User: The target is an archaeal glutaredoxin family protein.

Target sequence: MNVKAYTLSTCIYCMRFKQFMKAQGQEFEYVDVDLLAGDAREAVRRETESICSGCGYPIIVVGDMVIRGFDEPRLREVLGL

Starting binder: SNQFGPEDYNEEELKAFIKTVLDRFKEESGEEVTLEAFVEYFLRRAREQHPGGFEDDFEEFVEFLREFFDEINN

In silico complex, binder last:
């Protein structure tokens, strides 16, 4: 199951998500949107708004599913943990 | 099921994370920071990043800050 997350380097829930995935031994990709610059940052902000309008961080995409914030019970369910 | 308590994190990793946020706050403010100012900053950012309420979940985290702020801000 492919996992990609849009995160902020200063977001505590994003830190919790990253630690959870590491602790479970799950592979994942993430991009700290606040560390992007210029047009790349703005493009990703528009992309994340399209994926999940008005959502806070992290925005977690698992296959075709979108998980809003670090919802540990939902993430466990989706990943079969 | 409090997902924000210090018990959910390795203490040293949590301190390192808080240091990152504190450094960002210092850069933005341009001043020395107090515990109270940093707590307000942290909670404001959390609300902005997670609209819809996290206030009940942060009490344990604020107690962690009160205990370790001087160490982290050193």
């Amino acid at each position: 199951m492919n996992v990609k997350a849009y995160t902020l380097s200063t977001c505590i829930y994003c830190m919790r998500f990253k630690q959870f995935m590491k602790a479970q031994g799950q592979e994942f990709e993430y991009v700290d949107v606040d560390l992007l610059a210029g047009d790349a940052r703005e493009a990703v902000r528009r992309e994340t708004e399209s994926i999940c309008s008005g959502c806070g961080y992290p925005i977690i995409v698992v296959g075709d599913m979108v998980i809003r914030g670090f919802d540990e019970p939902r993430l466990r369910e989706v990943l079969g943990l | 099921s409090n997902q924000f308590g210090p018990e959910d994190y390795n203490e040293e990793e949590l301190k390192a994370f808080i240091k990152t946020v504190l450094d960002r706050f210092k850069e933005e403010s341009g001043e020395e920071v107090t515990l109270e100012a940093f707590v307000e900053y942290f909670l404001r950012r959390a609300r902005e990043q997670h609209p819809g309420g996290f206030e009940d979940d942060f009490e344990e985290f604020v107690e962690f800050l009160r205990e370790f702020f001087d160490e982290i801000n050193n």

Advisor: All the structures and binding outcomes discussed here come from computation, not from measurement.

User: What does F17H/H50W do to the starting binder?

Advisor: It ranks worse. Binder position 17, in helix 1, trades a hydrophobic ring for a polar one, and loop position 50 gains bulk. Neither design docks convincingly, so contacts cannot explain the difference. The starting binder remains the current lead.

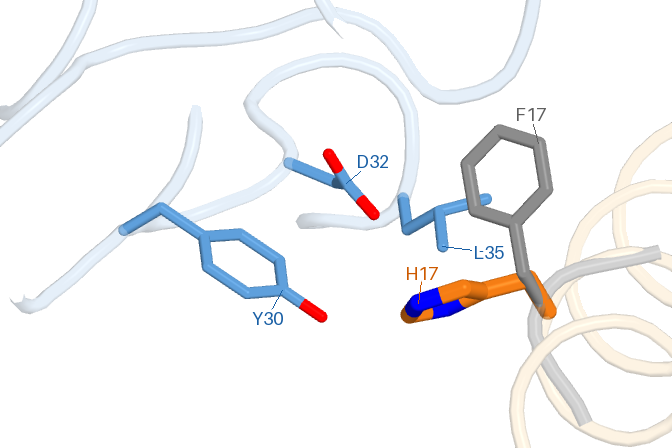
Binder F17H with target Y30, D32 and L35, showing the old side chain in gray, the new in orange and target residues in blue. The close-ups each come from a single predicted structure, whose polar contacts are dashed; a bond that most other predictions lack is treated as absent in the text.

User: How about H50R/F54P, both in the binder's loop?

Advisor: This variant is predicted to boost binding and becomes the current lead. A credible complex appears, with binder R50 resting against target Y13. Binder P54 makes no lasting contact, though proline may help by stiffening the loop. Either replacement could be responsible.

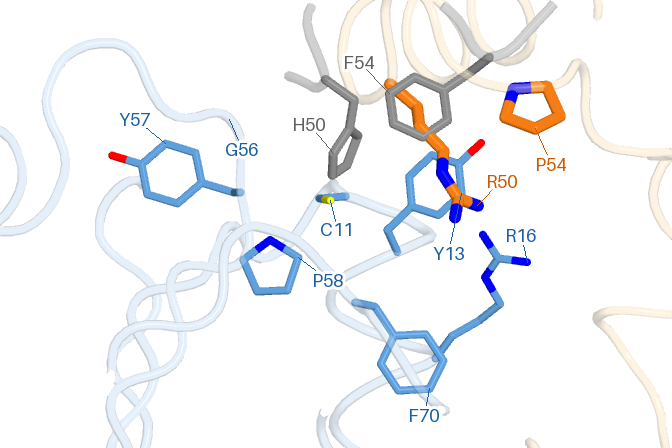
Binder H50R/F54P with target residues including Y13, R16 and Y57.

User: And F17L/R45K on that design?

Advisor: The pair ranks worse. In the current lead, binder F17 lies across target T10, C11, I12 and M15, while R45 in helix 2 hydrogen-bonds to target T10. The variant has no reliable placement. Leucine may cover that patch less well than a flat ring, and lysine has less reach than arginine.

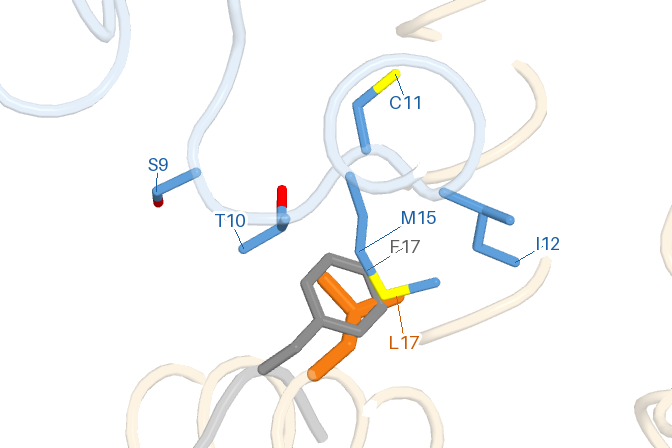
Binder F17L with target S9 through I12 and M15.

User: What comes of D8G/R50G?

Advisor: Predicted binding diminishes, and the docking becomes uncertain. Binder D8, in helix 1, only grazes target Q19, whereas R50 leans on target Y13. Glycine removes both side chains and adds flexibility, which plausibly loosens helix and loop alike.

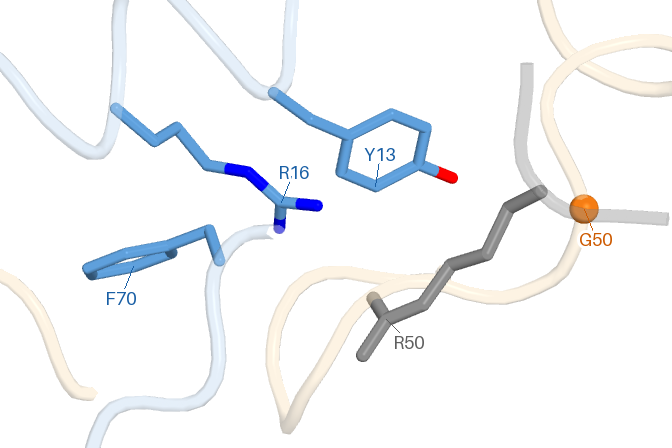
Binder R50G with target Y13, R16 and F70.

User: What about E7I/F17M in helix 1?

Advisor: It ranks far worse, with no dependable binding position. Binder E7 has no persistent target contact to lose, so suspicion falls on F17. Flexible methionine may be a poor substitute for its rigid ring against target T10, C11, I12 and M15.

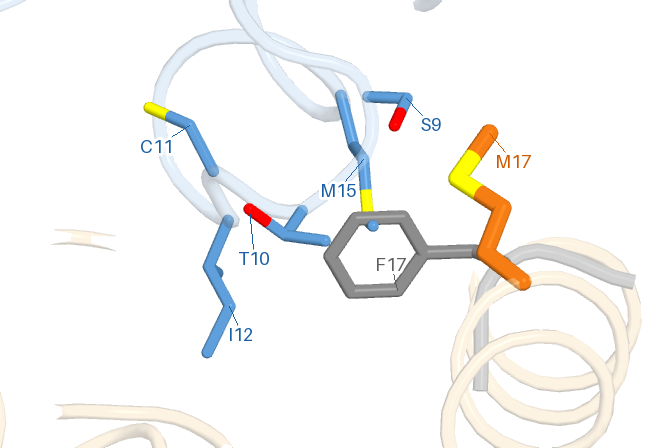
Binder F17M with target S9 through I12 and M15.

User: How does E12D/L14V/F42Y/P51M fare?

Advisor: It is predicted to boost binding greatly, and all four replacements enter the current lead. In binder helix 2, F42 sits against target I12, whereas Y42 hydrogen-bonds to the backbone of target T10 and I12, something phenylalanine's ring cannot do. In the loop, M51 reaches target T10 and C11, where P51 has no stable contact. In helix 1, D12 stays off the target like E12, and V14 only brushes target I12 and M15, where L14 rests on M15.

The binder also shifts. Its R50 and G52 pair backbone to backbone with target Y57, and its Y9 leaves target M15 to hydrogen-bond with target R16. Binder T20 loses target S9, and R45 loses its bond to target T10. The new backbone bonds may matter most, but no single replacement can be credited.

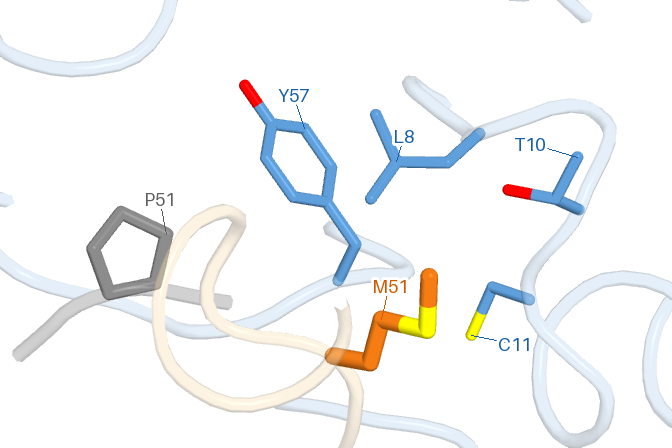
Binder P51M with target L8, T10, C11 and Y57.

User: What happens with M51D/P54D in the loop?

Advisor: Binding is predicted to diminish sharply, and no trustworthy complex forms. Binder M51 covers target T10 and C11, and P54 lies against target R68. Aspartate might seem a match for that arginine, but burying a charge at 51 and giving up proline's rigidity probably cost more.

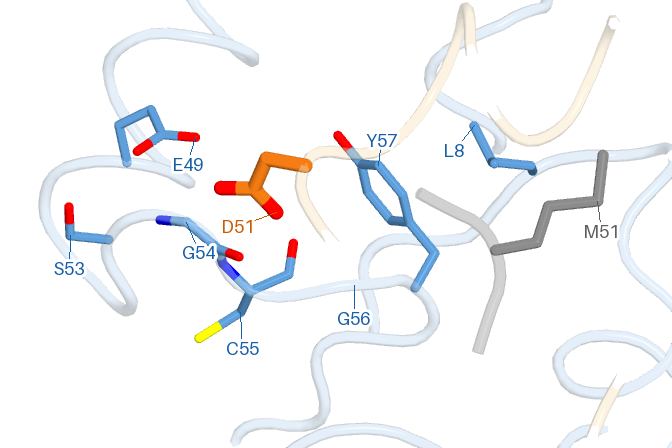
Binder M51D with target L8, E49 and S53 through Y57.

User: What is the result of D8R/D56W?

Advisor: This one ranks worse. Binder D8 touches target F20 and sits near the like-charged target E72, so arginine looks sensible, yet R8 finds no regular partner. In helix 3, W56 loses the contact D56 makes with target Y13. Binder F17 gains target S9, but Y9 loses its bond to target R16 and F58 leaves target I12. Those losses may outweigh any relief of repulsion.

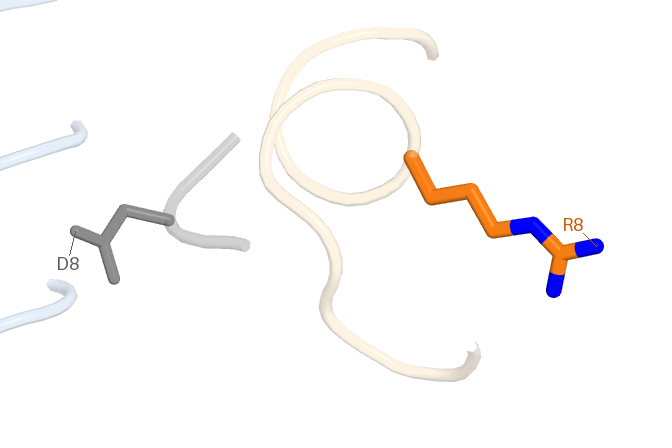
Binder D8R, with no target residue close enough to draw.

User: And R24H/F58L?

Advisor: The variant is predicted to diminish binding. In helix 1, binder H24 settles on target T10, where R24 skims target S9, T10 and D34, and binder D57 gains contact with target R16. In helix 3, however, L58 scarcely reaches target I12 and Y13, which F58 presses against. Losing that aromatic surface is a likely cost.

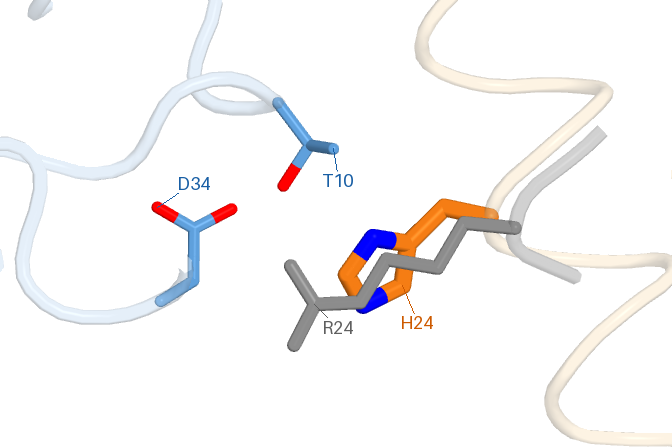
Binder R24H with target T10 and D34.

User: How does P54R/F58S compare?

Advisor: It ranks far worse, and its placement is unresolved. Binder P54 neighbors target R68, so arginine there could bring like charges together. Small, polar serine also seems unable to cover target I12 and Y13 as binder F58 does.

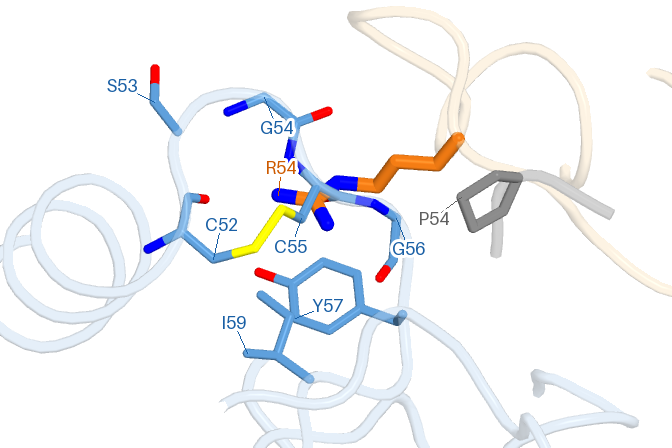
Binder P54R with target C52 through Y57 and I59.

User: What about F17M/R50P?

Advisor: Predicted binding diminishes steeply, leaving no convincing complex. Binder F17 again gives up its ring at target T10, C11, I12 and M15. Binder R50 now forms a salt bridge with target E49, touches target G54 and pairs with the backbone of target Y57. Proline lacks both the charge and a backbone NH, so it may disrupt this arrangement.

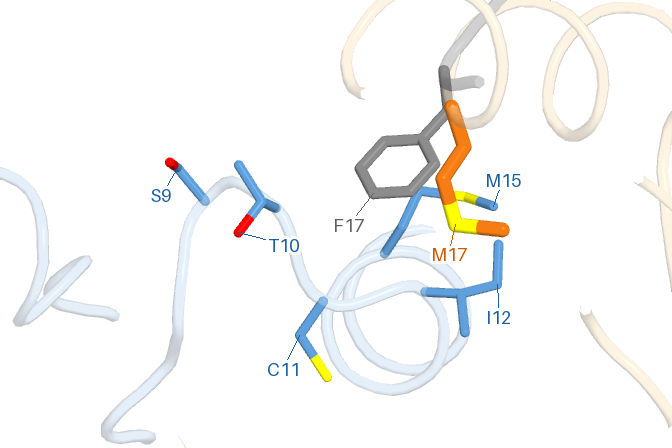
Binder F17M with target S9 through I12 and M15.

User: What does Y42L/F58G do?

Advisor: It ranks far below the current lead and fails to dock with any certainty. Leucine cannot make binder Y42's hydrogen bonds to the backbone of target T10 and I12, and glycine leaves nothing of F58 to meet target I12 and Y13. The pair presumably weakens two holds on the same target segment.

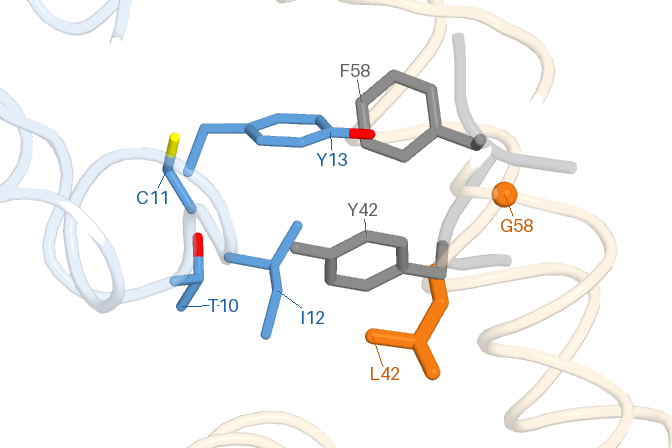
Binder Y42L/F58G with target T10 through Y13.

User: Y9F/F17Y moves a hydroxyl within helix 1. How does that rank?

Advisor: Far worse. Binder F9 loses the hydrogen bond Y9 makes to target R16 and hardly touches it. Binder Y17 keeps target T10, C11 and M15, swaps target I12 for S9, and adds hydrogen bonds to the backbone of target T10 and C11. Those bonds may not repay the cost of burying a hydroxyl and losing the other contacts.

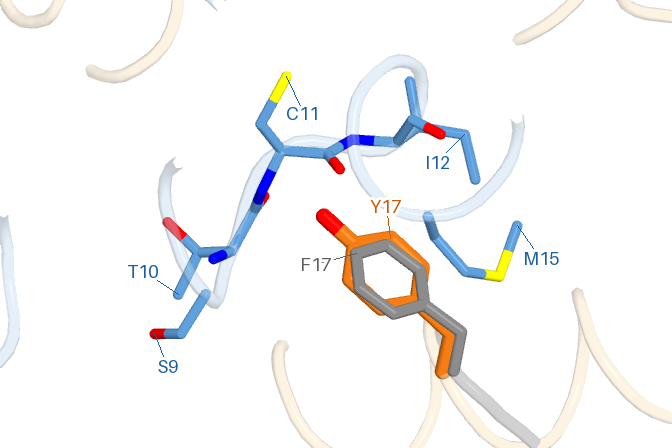
Binder F17Y with target S9 through I12 and M15.

User: And R50L/F58Y?

Advisor: A large drop in binding is predicted. Binder L50 merely rests on target G56, without R50's salt bridge to target E49 or its backbone pairing with target Y57. Binder Y58 still meets target I12 and Y13, and Y42 gains packing against I12, but Y9 loses its bond to target R16. The lost loop bonds seem the likelier cause, though the added hydroxyl may contribute.

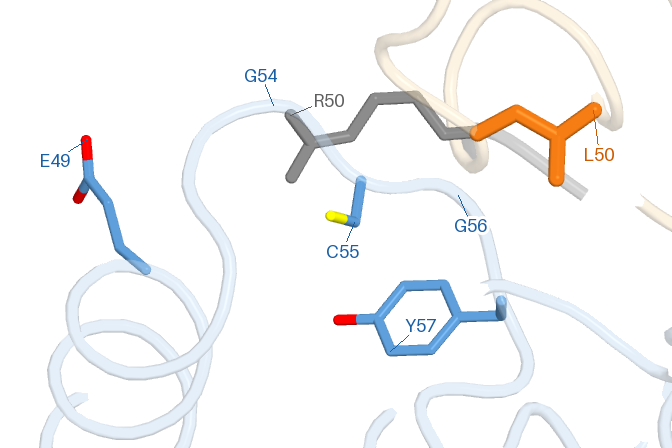
Binder R50L with target E49 and G54 through Y57.

User: What follows from V21I/G52T?

Advisor: This pair ranks better and joins the current lead. In helix 1, binder I21 sits on target T10 just as V21 does. In the loop, T52 keeps glycine's backbone pairing with target Y57, adds another with target F70 and lies against target G69. Binder D57 also gains contact with target R16. Threonine favors an extended backbone, which may suit this pairing, although the larger isoleucine could help too.

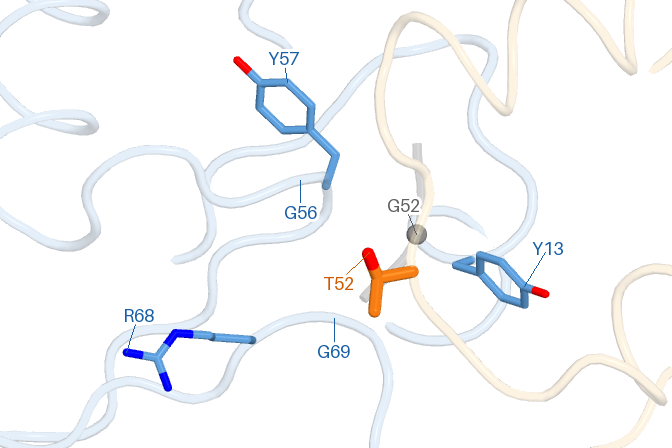
Binder G52T with target Y13, G56, Y57, R68 and G69.

User: How about A37N/R45K in helix 2?

Advisor: It is predicted to boost binding, so both replacements are carried forward. The contacts do not explain why. Binder position 37 stays clear of the target with either residue, K45 drops the hydrogen bond to target T10 that R45 shows in the preceding design, and binder D57 loses target R16. In hindsight, F17L looks the likelier problem in F17L/R45K, though the surrounding sequence differs.

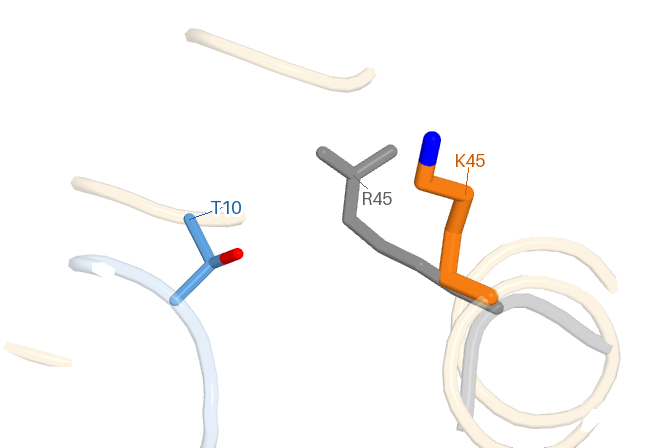
Binder R45K with target T10.

User: What is the effect of E13N/R24V/G53V/E60Y?

Advisor: The variant ranks far worse and has no settled position on the target. It removes two salt bridges, from binder R24 to target D34 and from binder E60, in helix 3, to target R16. Valine may also crowd the loop where binder G53's backbone bonds to target Y13. Binder E13, in helix 1, only brushes target M15 and Q19, so it probably matters less.

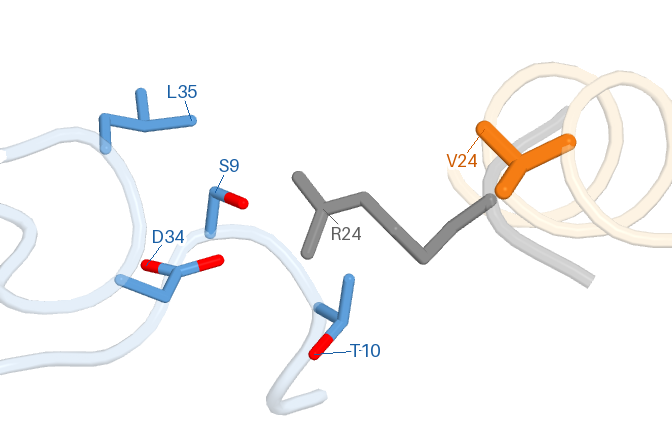
Binder R24V with target S9, T10, D34 and L35.

User: And G53L/F61I?

Advisor: It is predicted to diminish binding greatly. Binder L53 only grazes target Y13, without glycine's backbone hydrogen bond, and I61 in helix 3 loses F61's contact with target I12. Binder R50 loses its bond to target G54, T52 its pairing with target F70, and M51 its contact with target Y13. Binder V14, R50 and M51 gain target M15, E49 and L8 respectively, apparently too little to compensate. A side chain at 53 may distort the loop, though the lost ring could matter as much.

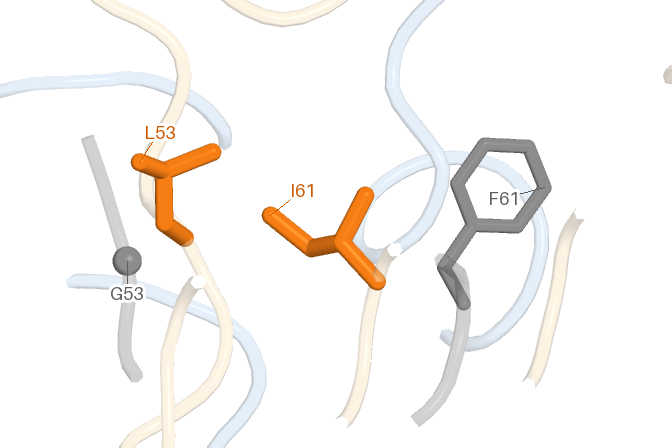
Binder G53L/F61I, with no target residue close enough to draw.

User: Which design is best overall?

Advisor: The one reached with A37N/R45K, which also carries E12D/L14V/V21I/F42Y/H50R/P51M/G52T/F54P. It ranks far better than the starting binder, and its interface is predicted with confidence.

Final binder: SNQFGPEDYNEDEVKAFIKTILDRFKEESGEEVTLENFVEYYLRKAREQRMTGPEDDFEEFVEFLREFFDEINN

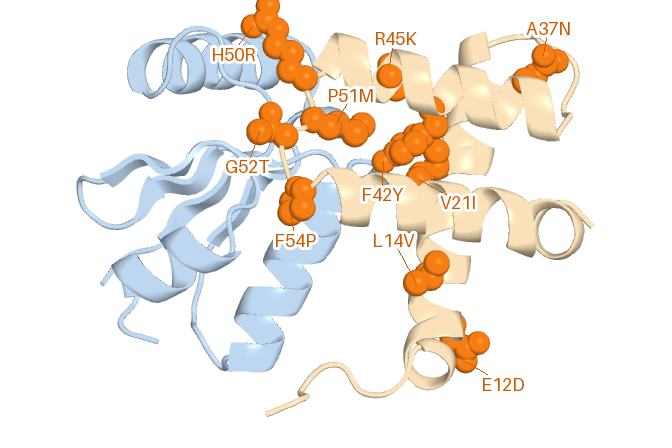
The whole final complex, with the target pale blue, the binder pale orange and side chains that differ from the start as orange spheres.

User: What does this target want from a binder?

Advisor: The predictions favor aromatic cover for target T10 through Y13 and M15. Binder F17 spans much of that patch, F58 meets target I12 and Y13, and F61 adds to I12. Binder Y42 supplies a hydroxyl for the backbone of target T10 and I12, with I21 against target T10 and Q49 against target L8.

They also favor a loop that bonds through its backbone. Binder R50 engages target G54 and Y57, T52 pairs with target Y57 and F70, and G53 and P54 bond to target Y13, while hydrophobic M51 covers target C11 and Y13. Complementary charges complete the interface: binder R24 with target D34, and binder E60 with target R16.

Replacements always come in groups here, so individual preferences are inferences. Still, the predictions argue against replacing the binder's phenylalanines at 17, 58 and 61, even with tyrosine at the first two. They also discourage removing the hydroxyl at 9 or 42, giving up arginine at 24 or 50, placing a charge at 51 or 54, and adding bulk at 53.